# Nanobody design against a fimbrial biogenesis chaperone

The surface that this nanobody covers consists of several β-strands, the loops beside them and a short helical stretch, on a fimbrial biogenesis chaperone from Enterobacterales. It is largely polar and rich in serine, with a few charged and hydrophobic side chains.

Target sequence: MFAPSLSDDLPVNHAKELSWSKNGNQIIVKNPSAFYINFMFIKVNGQSIVMKDKNFVAPFSSASYSLPAGGGGKVEWKIINDMGGQSDLYQSSL

Starting nanobody (VHH, 118 residues): QVQLQESGGGLVQPGGSLRLSCIASGRTSSIVIMGWFRQVPGKERTFVSGINLSTGSTYYVNSVKGRFTISRDRAKNTVYLQMNSLKPEDTAVYYCAALEDFEESNYWGQGTQVTVSS

All structures and effects described here come from computation, and none from experiment. Numbering runs sequentially along each chain and follows no antibody scheme. Each variant is made from, and compared with, the best design so far, called the reference. Mutations are always in the binder. The first reference is the starting nanobody, which has no reliably modelled position on the target.

## Tyr59 to Arg

Benchmarked against the reference, the Tyr59 to Arg variant ranks lower for predicted binding. The mutation trades an aromatic ring in CDR2 for a flexible, positive side chain. Neither design docks reliably, so no contact can account for the difference, and Tyr59 stays.

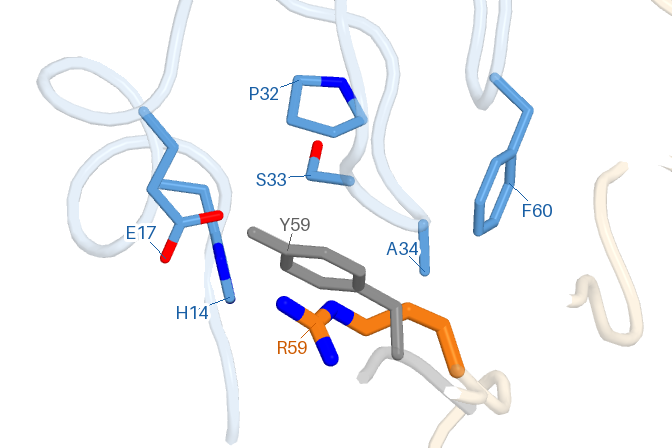
Binder Tyr59 to Arg near target His14, Glu17, Pro32 and Ser33, with the old side chain in gray, the new one in orange and target residues in blue. The close-ups each come from a single predicted structure, whose polar contacts are dashed; a bond that most other predictions lack is treated as absent in the text.

## Ile33 to Val

After Ile33 to Val, the binder is predicted to bind more loosely. Valine shortens this CDR1 side chain by one carbon and offers less hydrophobic surface. With both poses uncertain, the cause remains open, and the reference keeps isoleucine.

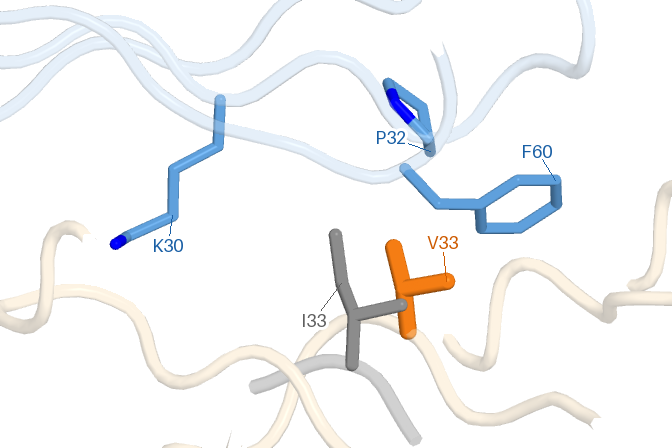
Binder Ile33 to Val near target Lys30, Pro32 and Phe60.

## Met34 to Phe

The Met34 to Phe variant is expected to bind about as tightly as the reference. This CDR1 position usually points into a nanobody's core, which may explain why another hydrophobic residue matters little. The pose is still unresolved, and the mutation is not kept.

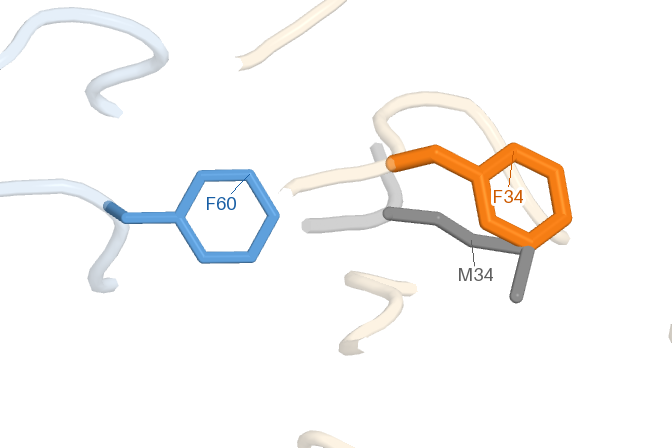
Binder Met34 to Phe, shown with target Phe60.

## Asp101 to Glu

Against the reference, Asp101 to Glu ranks higher for predicted binding, and this variant becomes the new reference. A well-defined pose now appears, in which Glu101 of CDR3 makes a backbone hydrogen bond to target Ser21. The charge is unchanged, so the longer side chain may help indirectly, by letting the loop settle along the target strand.

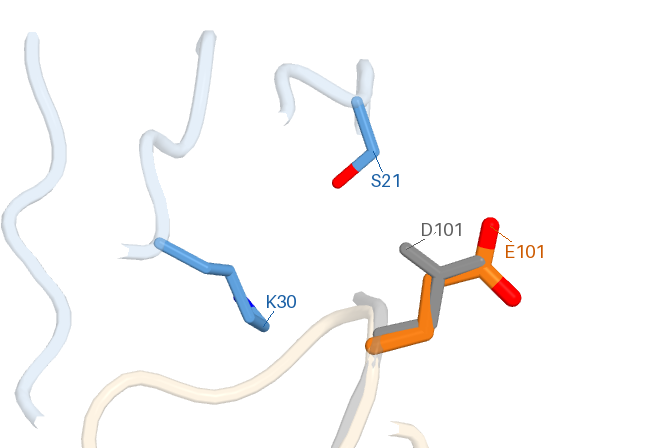
Binder Asp101 to Glu near target Ser21 and Lys30.

## Leu99 to Trp

After Leu99 to Trp, the binder is expected to bind far more loosely. In the reference, this CDR3 leucine rests against target Phe60 and Ser61, whereas the variant has no dependable pose. The indole ring is probably too bulky for the space that leucine fills, and Leu99 is retained.

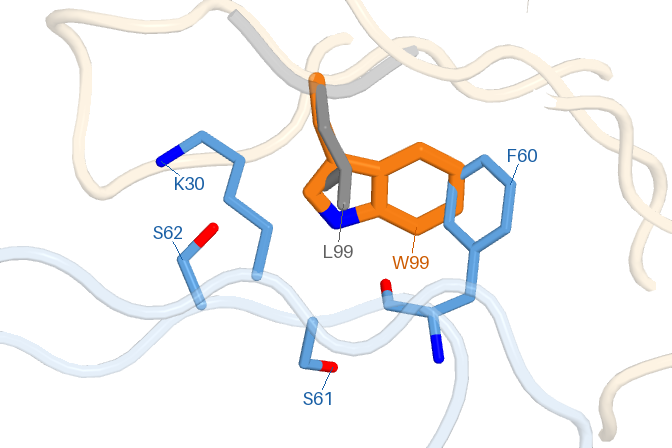
Binder Leu99 to Trp, laid onto the earlier pose, with target Lys30, Phe60, Ser61 and Ser62.

## Ala98 to Trp

The modelled complex with the Ala98 to Trp variant is much weaker than that of the reference. Ala98, at the base of CDR3, only grazes target Phe60, and with tryptophan the binder no longer docks convincingly. A light contact need not mean spare room, and the large ring may distort the loop. The mutation is dropped.

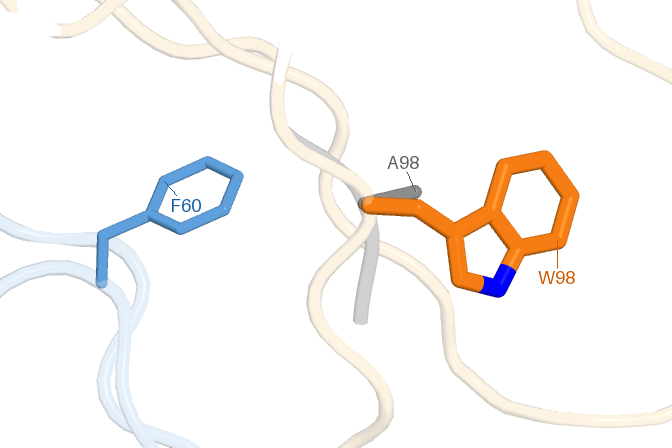
Binder Ala98 to Trp, laid onto the earlier pose, with target Phe60.

## Glu101 to Tyr

Benchmarked against the reference, the Glu101 to Tyr variant ranks far lower for predicted binding. The defined pose disappears, along with the backbone hydrogen bond to target Ser21. Tyrosine has the same backbone atoms, so that bond alone does not explain the result. Since aspartate also does less well, both charge and length may matter, and Glu101 stays.

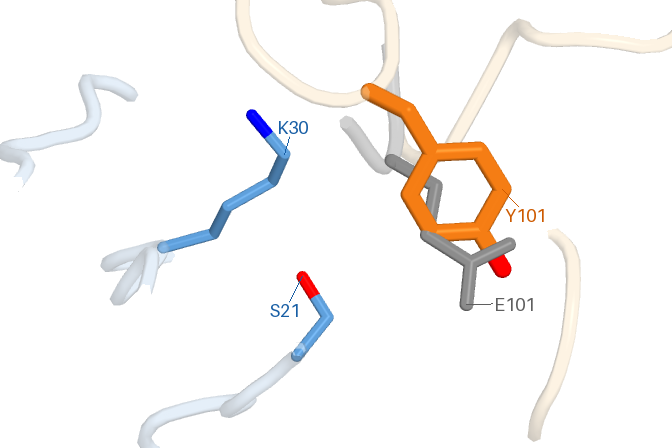
Binder Glu101 to Tyr near target Ser21 and Lys30.

## Gly35 to Ser, Phe102 to Gly and Glu103 to Gly

After Gly35 to Ser, Phe102 to Gly and Glu103 to Gly, predicted binding is far looser, and the variant is discarded. In the reference, Gly35 of CDR1 brushes target Phe60. In CDR3, Phe102 lies along target Ser21, Lys22 and Asn23, with a backbone hydrogen bond to Asn23, while Glu103 lightly touches target Ile28, Lys30 and Ser62. The variant cannot be placed reliably. Adjacent glycines remove packing and may loosen the loop, but no single mutation can be blamed.

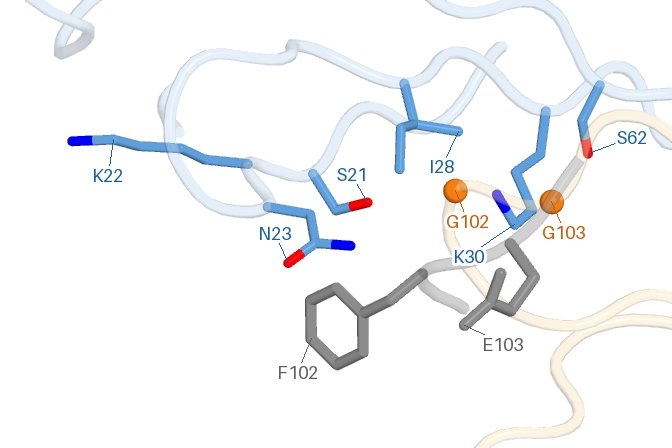
Binder Phe102 to Gly and Glu103 to Gly, laid onto the earlier pose, with target Ser21, Lys22, Asn23, Ile28, Lys30 and Ser62.

## Ile33 to Leu

The Ile33 to Leu variant is predicted to bind much more tightly than the reference, and replaces it. Both side chains pack against target Pro32 and Phe60, and binder Ala97 even loses its contact with that phenylalanine, so the gain does not come from new partners. Leucine branches one carbon farther from the backbone than isoleucine or valine, which may fit the two target rings better.

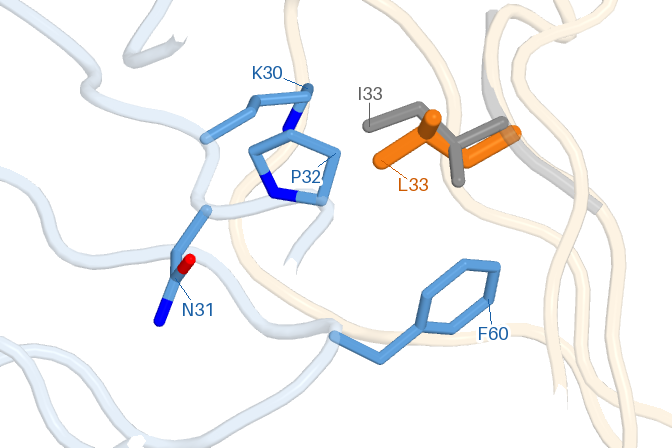
Binder Ile33 to Leu near target Lys30, Asn31, Pro32 and Phe60.

## Val32 to Ala, Ser57 to Lys and Asn106 to Pro

The variant combining Val32 to Ala, Ser57 to Lys and Asn106 to Pro ranks below the reference for predicted binding and is set aside. In CDR1, alanine keeps valine's contact with target Lys30. In CDR2, Lys57 forms a salt bridge with target Glu17, where serine had no lasting partner. In CDR3, proline loses asparagine's faint contacts with target Phe60 and Ser61. A smaller side chain or a constrained backbone could be costly, but the effects cannot be separated.

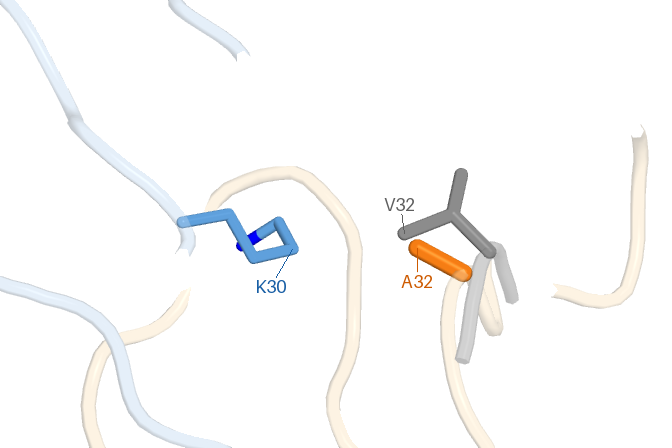
Binder Val32 to Ala beside target Lys30.

## Ser57 to Arg

After Ser57 to Arg, the binder is expected to bind about as before. Arginine reaches target Glu17 and forms a salt bridge that serine cannot. An exposed ion pair often gains little more than it costs in shed water and lost flexibility, which may be the case here. The reference keeps Ser57.

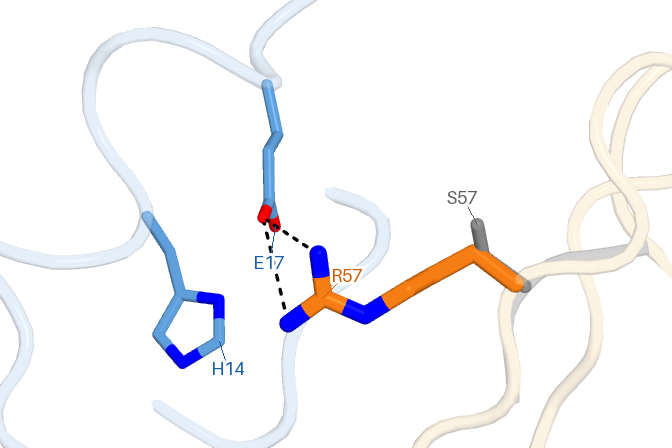
Binder Ser57 to Arg near target His14 and Glu17.

## Ser105 to Asp

The modelled complex with the Ser105 to Asp variant is tighter than that of the reference, and the mutation is carried forward. Neither residue at this CDR3 position touches the target consistently, so direct contacts do not explain the gain. An effect on loop shape or overall charge is possible.

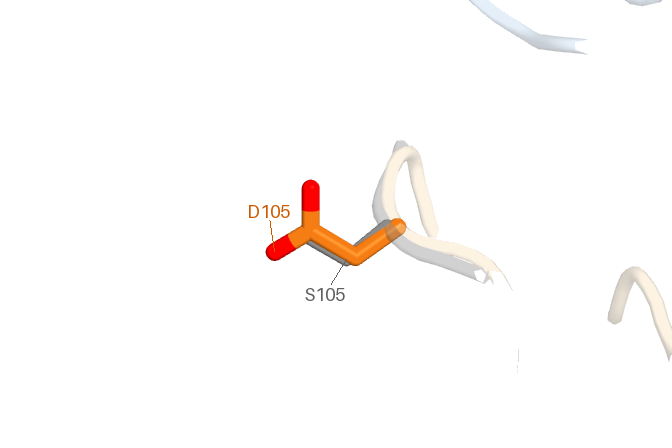
Binder Ser105 to Asp, with no target residue close enough to be drawn.

## Tyr59 to Arg with Leu33, Glu101 and Asp105 in place

Benchmarked against the current reference, Tyr59 to Arg ranks far lower for predicted binding, and tyrosine stays. Its ring packs against target His14, Glu17, Pro32 and Ser33, and it hydrogen-bonds to Glu17. Arginine exchanges these contacts for a salt bridge with target Glu17 and packing on target Phe60.

CDR3 shifts too. Leu99 moves from target Phe60 to Ser62, Glu101 gains a backbone hydrogen bond to target Lys30, and Glu104 swaps packing on target Ser62 for a backbone hydrogen bond to it. The new polar contacts apparently cannot replace the broad fit of the ring.

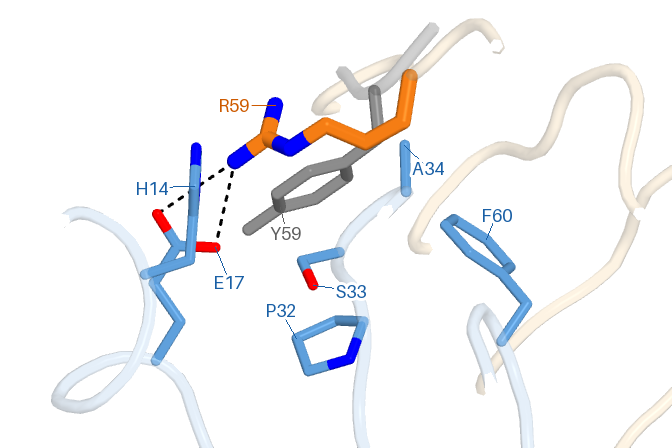
Binder Tyr59 to Arg among target His14, Glu17, Pro32, Ser33, Ala34 and Phe60.

## Leu99 to Phe, Phe102 to Ser and Asn106 to Glu

After Leu99 to Phe, Phe102 to Ser and Asn106 to Glu, all in CDR3, the binder is predicted to bind far more loosely. In the reference, Leu99 sits against target Phe60 and Ser61, Phe102 packs on target Ser21 and bonds through its backbone to Asn23, and Asn106 now hydrogen-bonds to the backbone of target Phe60. The variant has no settled pose and is dropped. Crowding at position 99 and loss of the ring at 102 would fit earlier results, though neither is isolated here.

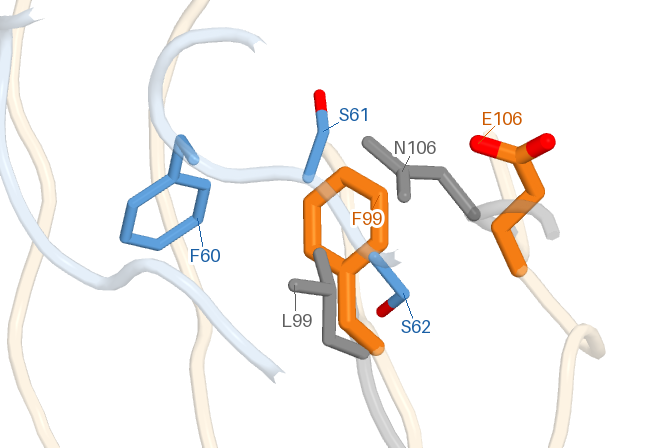
Binder Leu99 to Phe and Asn106 to Glu, laid onto the earlier pose, with target Phe60, Ser61 and Ser62.

## Val32 to Leu, Ser57 to Arg and Asn106 to Thr

The variant with Val32 to Leu, Ser57 to Arg and Asn106 to Thr is expected to bind more tightly than the reference, and all three mutations are kept. Leu32 skims target Ser19 and Lys30, where valine packed on Lys30. Arg57 pairs with target Glu17, and Thr106 gives up the hydrogen bond to target Phe60. Meanwhile, binder Glu104 gains a backbone hydrogen bond to target Ser62 and packing on Ser64. Arg57 alone made little difference earlier, so better seating of CDR3 may be responsible, but no one mutation can take the credit.

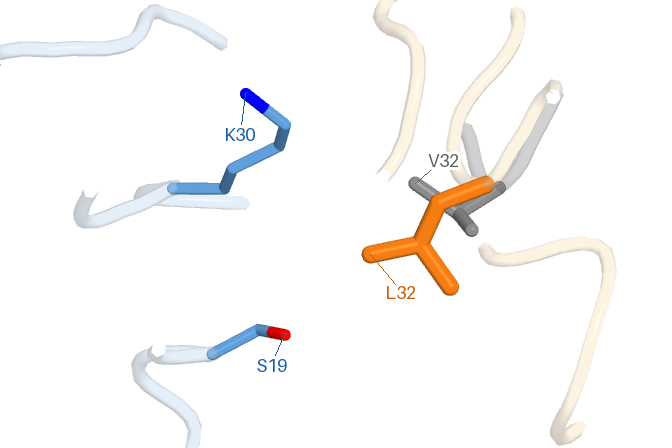
Binder Val32 to Leu near target Ser19 and Lys30.

## Leu33 to Thr

Against the reference, the Leu33 to Thr variant ranks lower for predicted binding. Threonine still touches target Phe60 but loses target Pro32, while binder Leu32 and Ala97 gain packing on target Lys30 and Phe60, respectively. A short, polar side chain branched near the backbone probably fills this hydrophobic spot less well, and Leu33 stays.

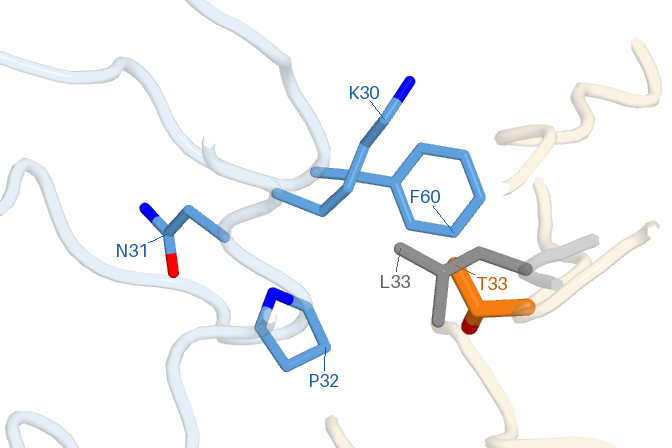
Binder Leu33 to Thr near target Lys30, Asn31, Pro32 and Phe60.

## Leu32 to Val, Gly50 to Ser and Glu103 to Gly

After Leu32 to Val, Gly50 to Ser and Glu103 to Gly, binding is predicted to be far looser, and the reference stands. Val32 packs on target Lys30, which leucine only skimmed. In CDR2, where glycine just reached target Phe60, Ser50 packs against it and hydrogen-bonds to the backbone of target Pro32. Gly103 retains glutamate's backbone hydrogen bond to target Lys30.

Elsewhere, binder Phe47, Ala97 and Phe102 gain packing on target Ser33, Phe60 and Lys22, respectively. However, binder Tyr59 loses its hydrogen bond to target Glu17, Leu99 its packing on target Lys30, and Phe102 its backbone bond to target Asn23. The new contacts seem to come at the expense of more useful ones, though which mutation causes this is unclear.

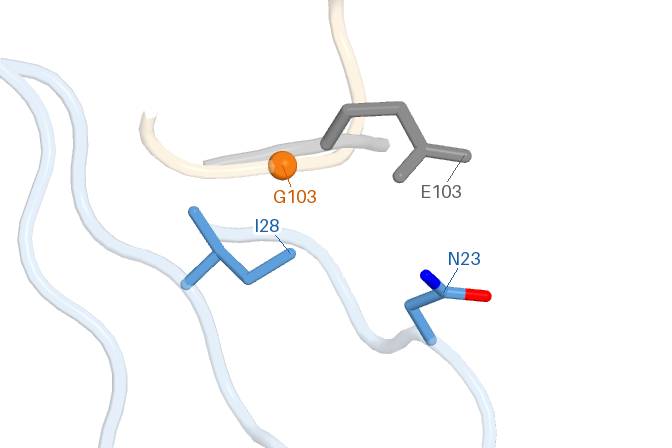
Binder Glu103 to Gly near target Asn23 and Ile28.

## The resulting design

The best design overall carries Val32 to Leu, Ile33 to Leu, Ser57 to Arg, Asp101 to Glu, Ser105 to Asp and Asn106 to Thr. It has a well-defined modelled interface and is predicted to bind far better than the starting nanobody.

Final sequence: QVQLQESGGGLVQPGGSLRLSCIASGRTSSILLMGWFRQVPGKERTFVSGINLSTGRTYYVNSVKGRFTISRDRAKNTVYLQMNSLKPEDTAVYYCAALEEFEEDTYWGQGTQVTVSS

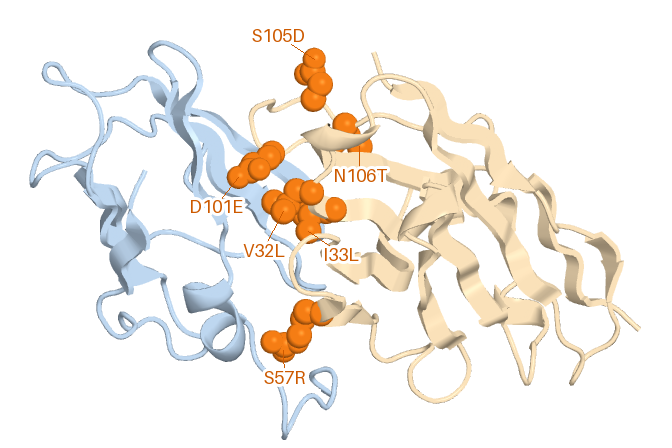
The final complex, with the target in pale blue, the binder in pale orange and the side chains that differ from the start as orange spheres.

## What this target wants from a binder

The predictions favor close hydrophobic packing around target Phe60 and Pro32. Binder Leu33 touches both and does better than isoleucine or threonine. Leu99 and the framework residues Phe37 and Phe47 also surround target Phe60, with Phe47 extending to target Ala34 and Pro59. Binder position 59 favors tyrosine, which spans target His14, Glu17, Pro32 and Ser33. Salt bridges from binder Arg57 to target Glu17 and from binder Lys65 to target Asp9 complete this side, although the first adds little alone and the second is untested.

Along the strands, the models favor an acidic CDR3 held by backbone hydrogen bonds: Glu100 and Glu103 to target Lys30, Glu101 to target Ser21, Phe102 to target Asn23, and Glu104 to target Ser62. Glu104 also packs along target Ser62 to Ser64 and hydrogen-bonds to Ser64. Glutamate is preferred at binder position 101, and aspartate at 105 despite its lack of steady contact.

The predictions argue against tryptophan at binder positions 98 and 99, tyrosine at 101, arginine at 59, and valine or threonine at 33. Removing the side chain of Phe102 or Glu103 also looks risky, though the evidence comes only from combined mutations.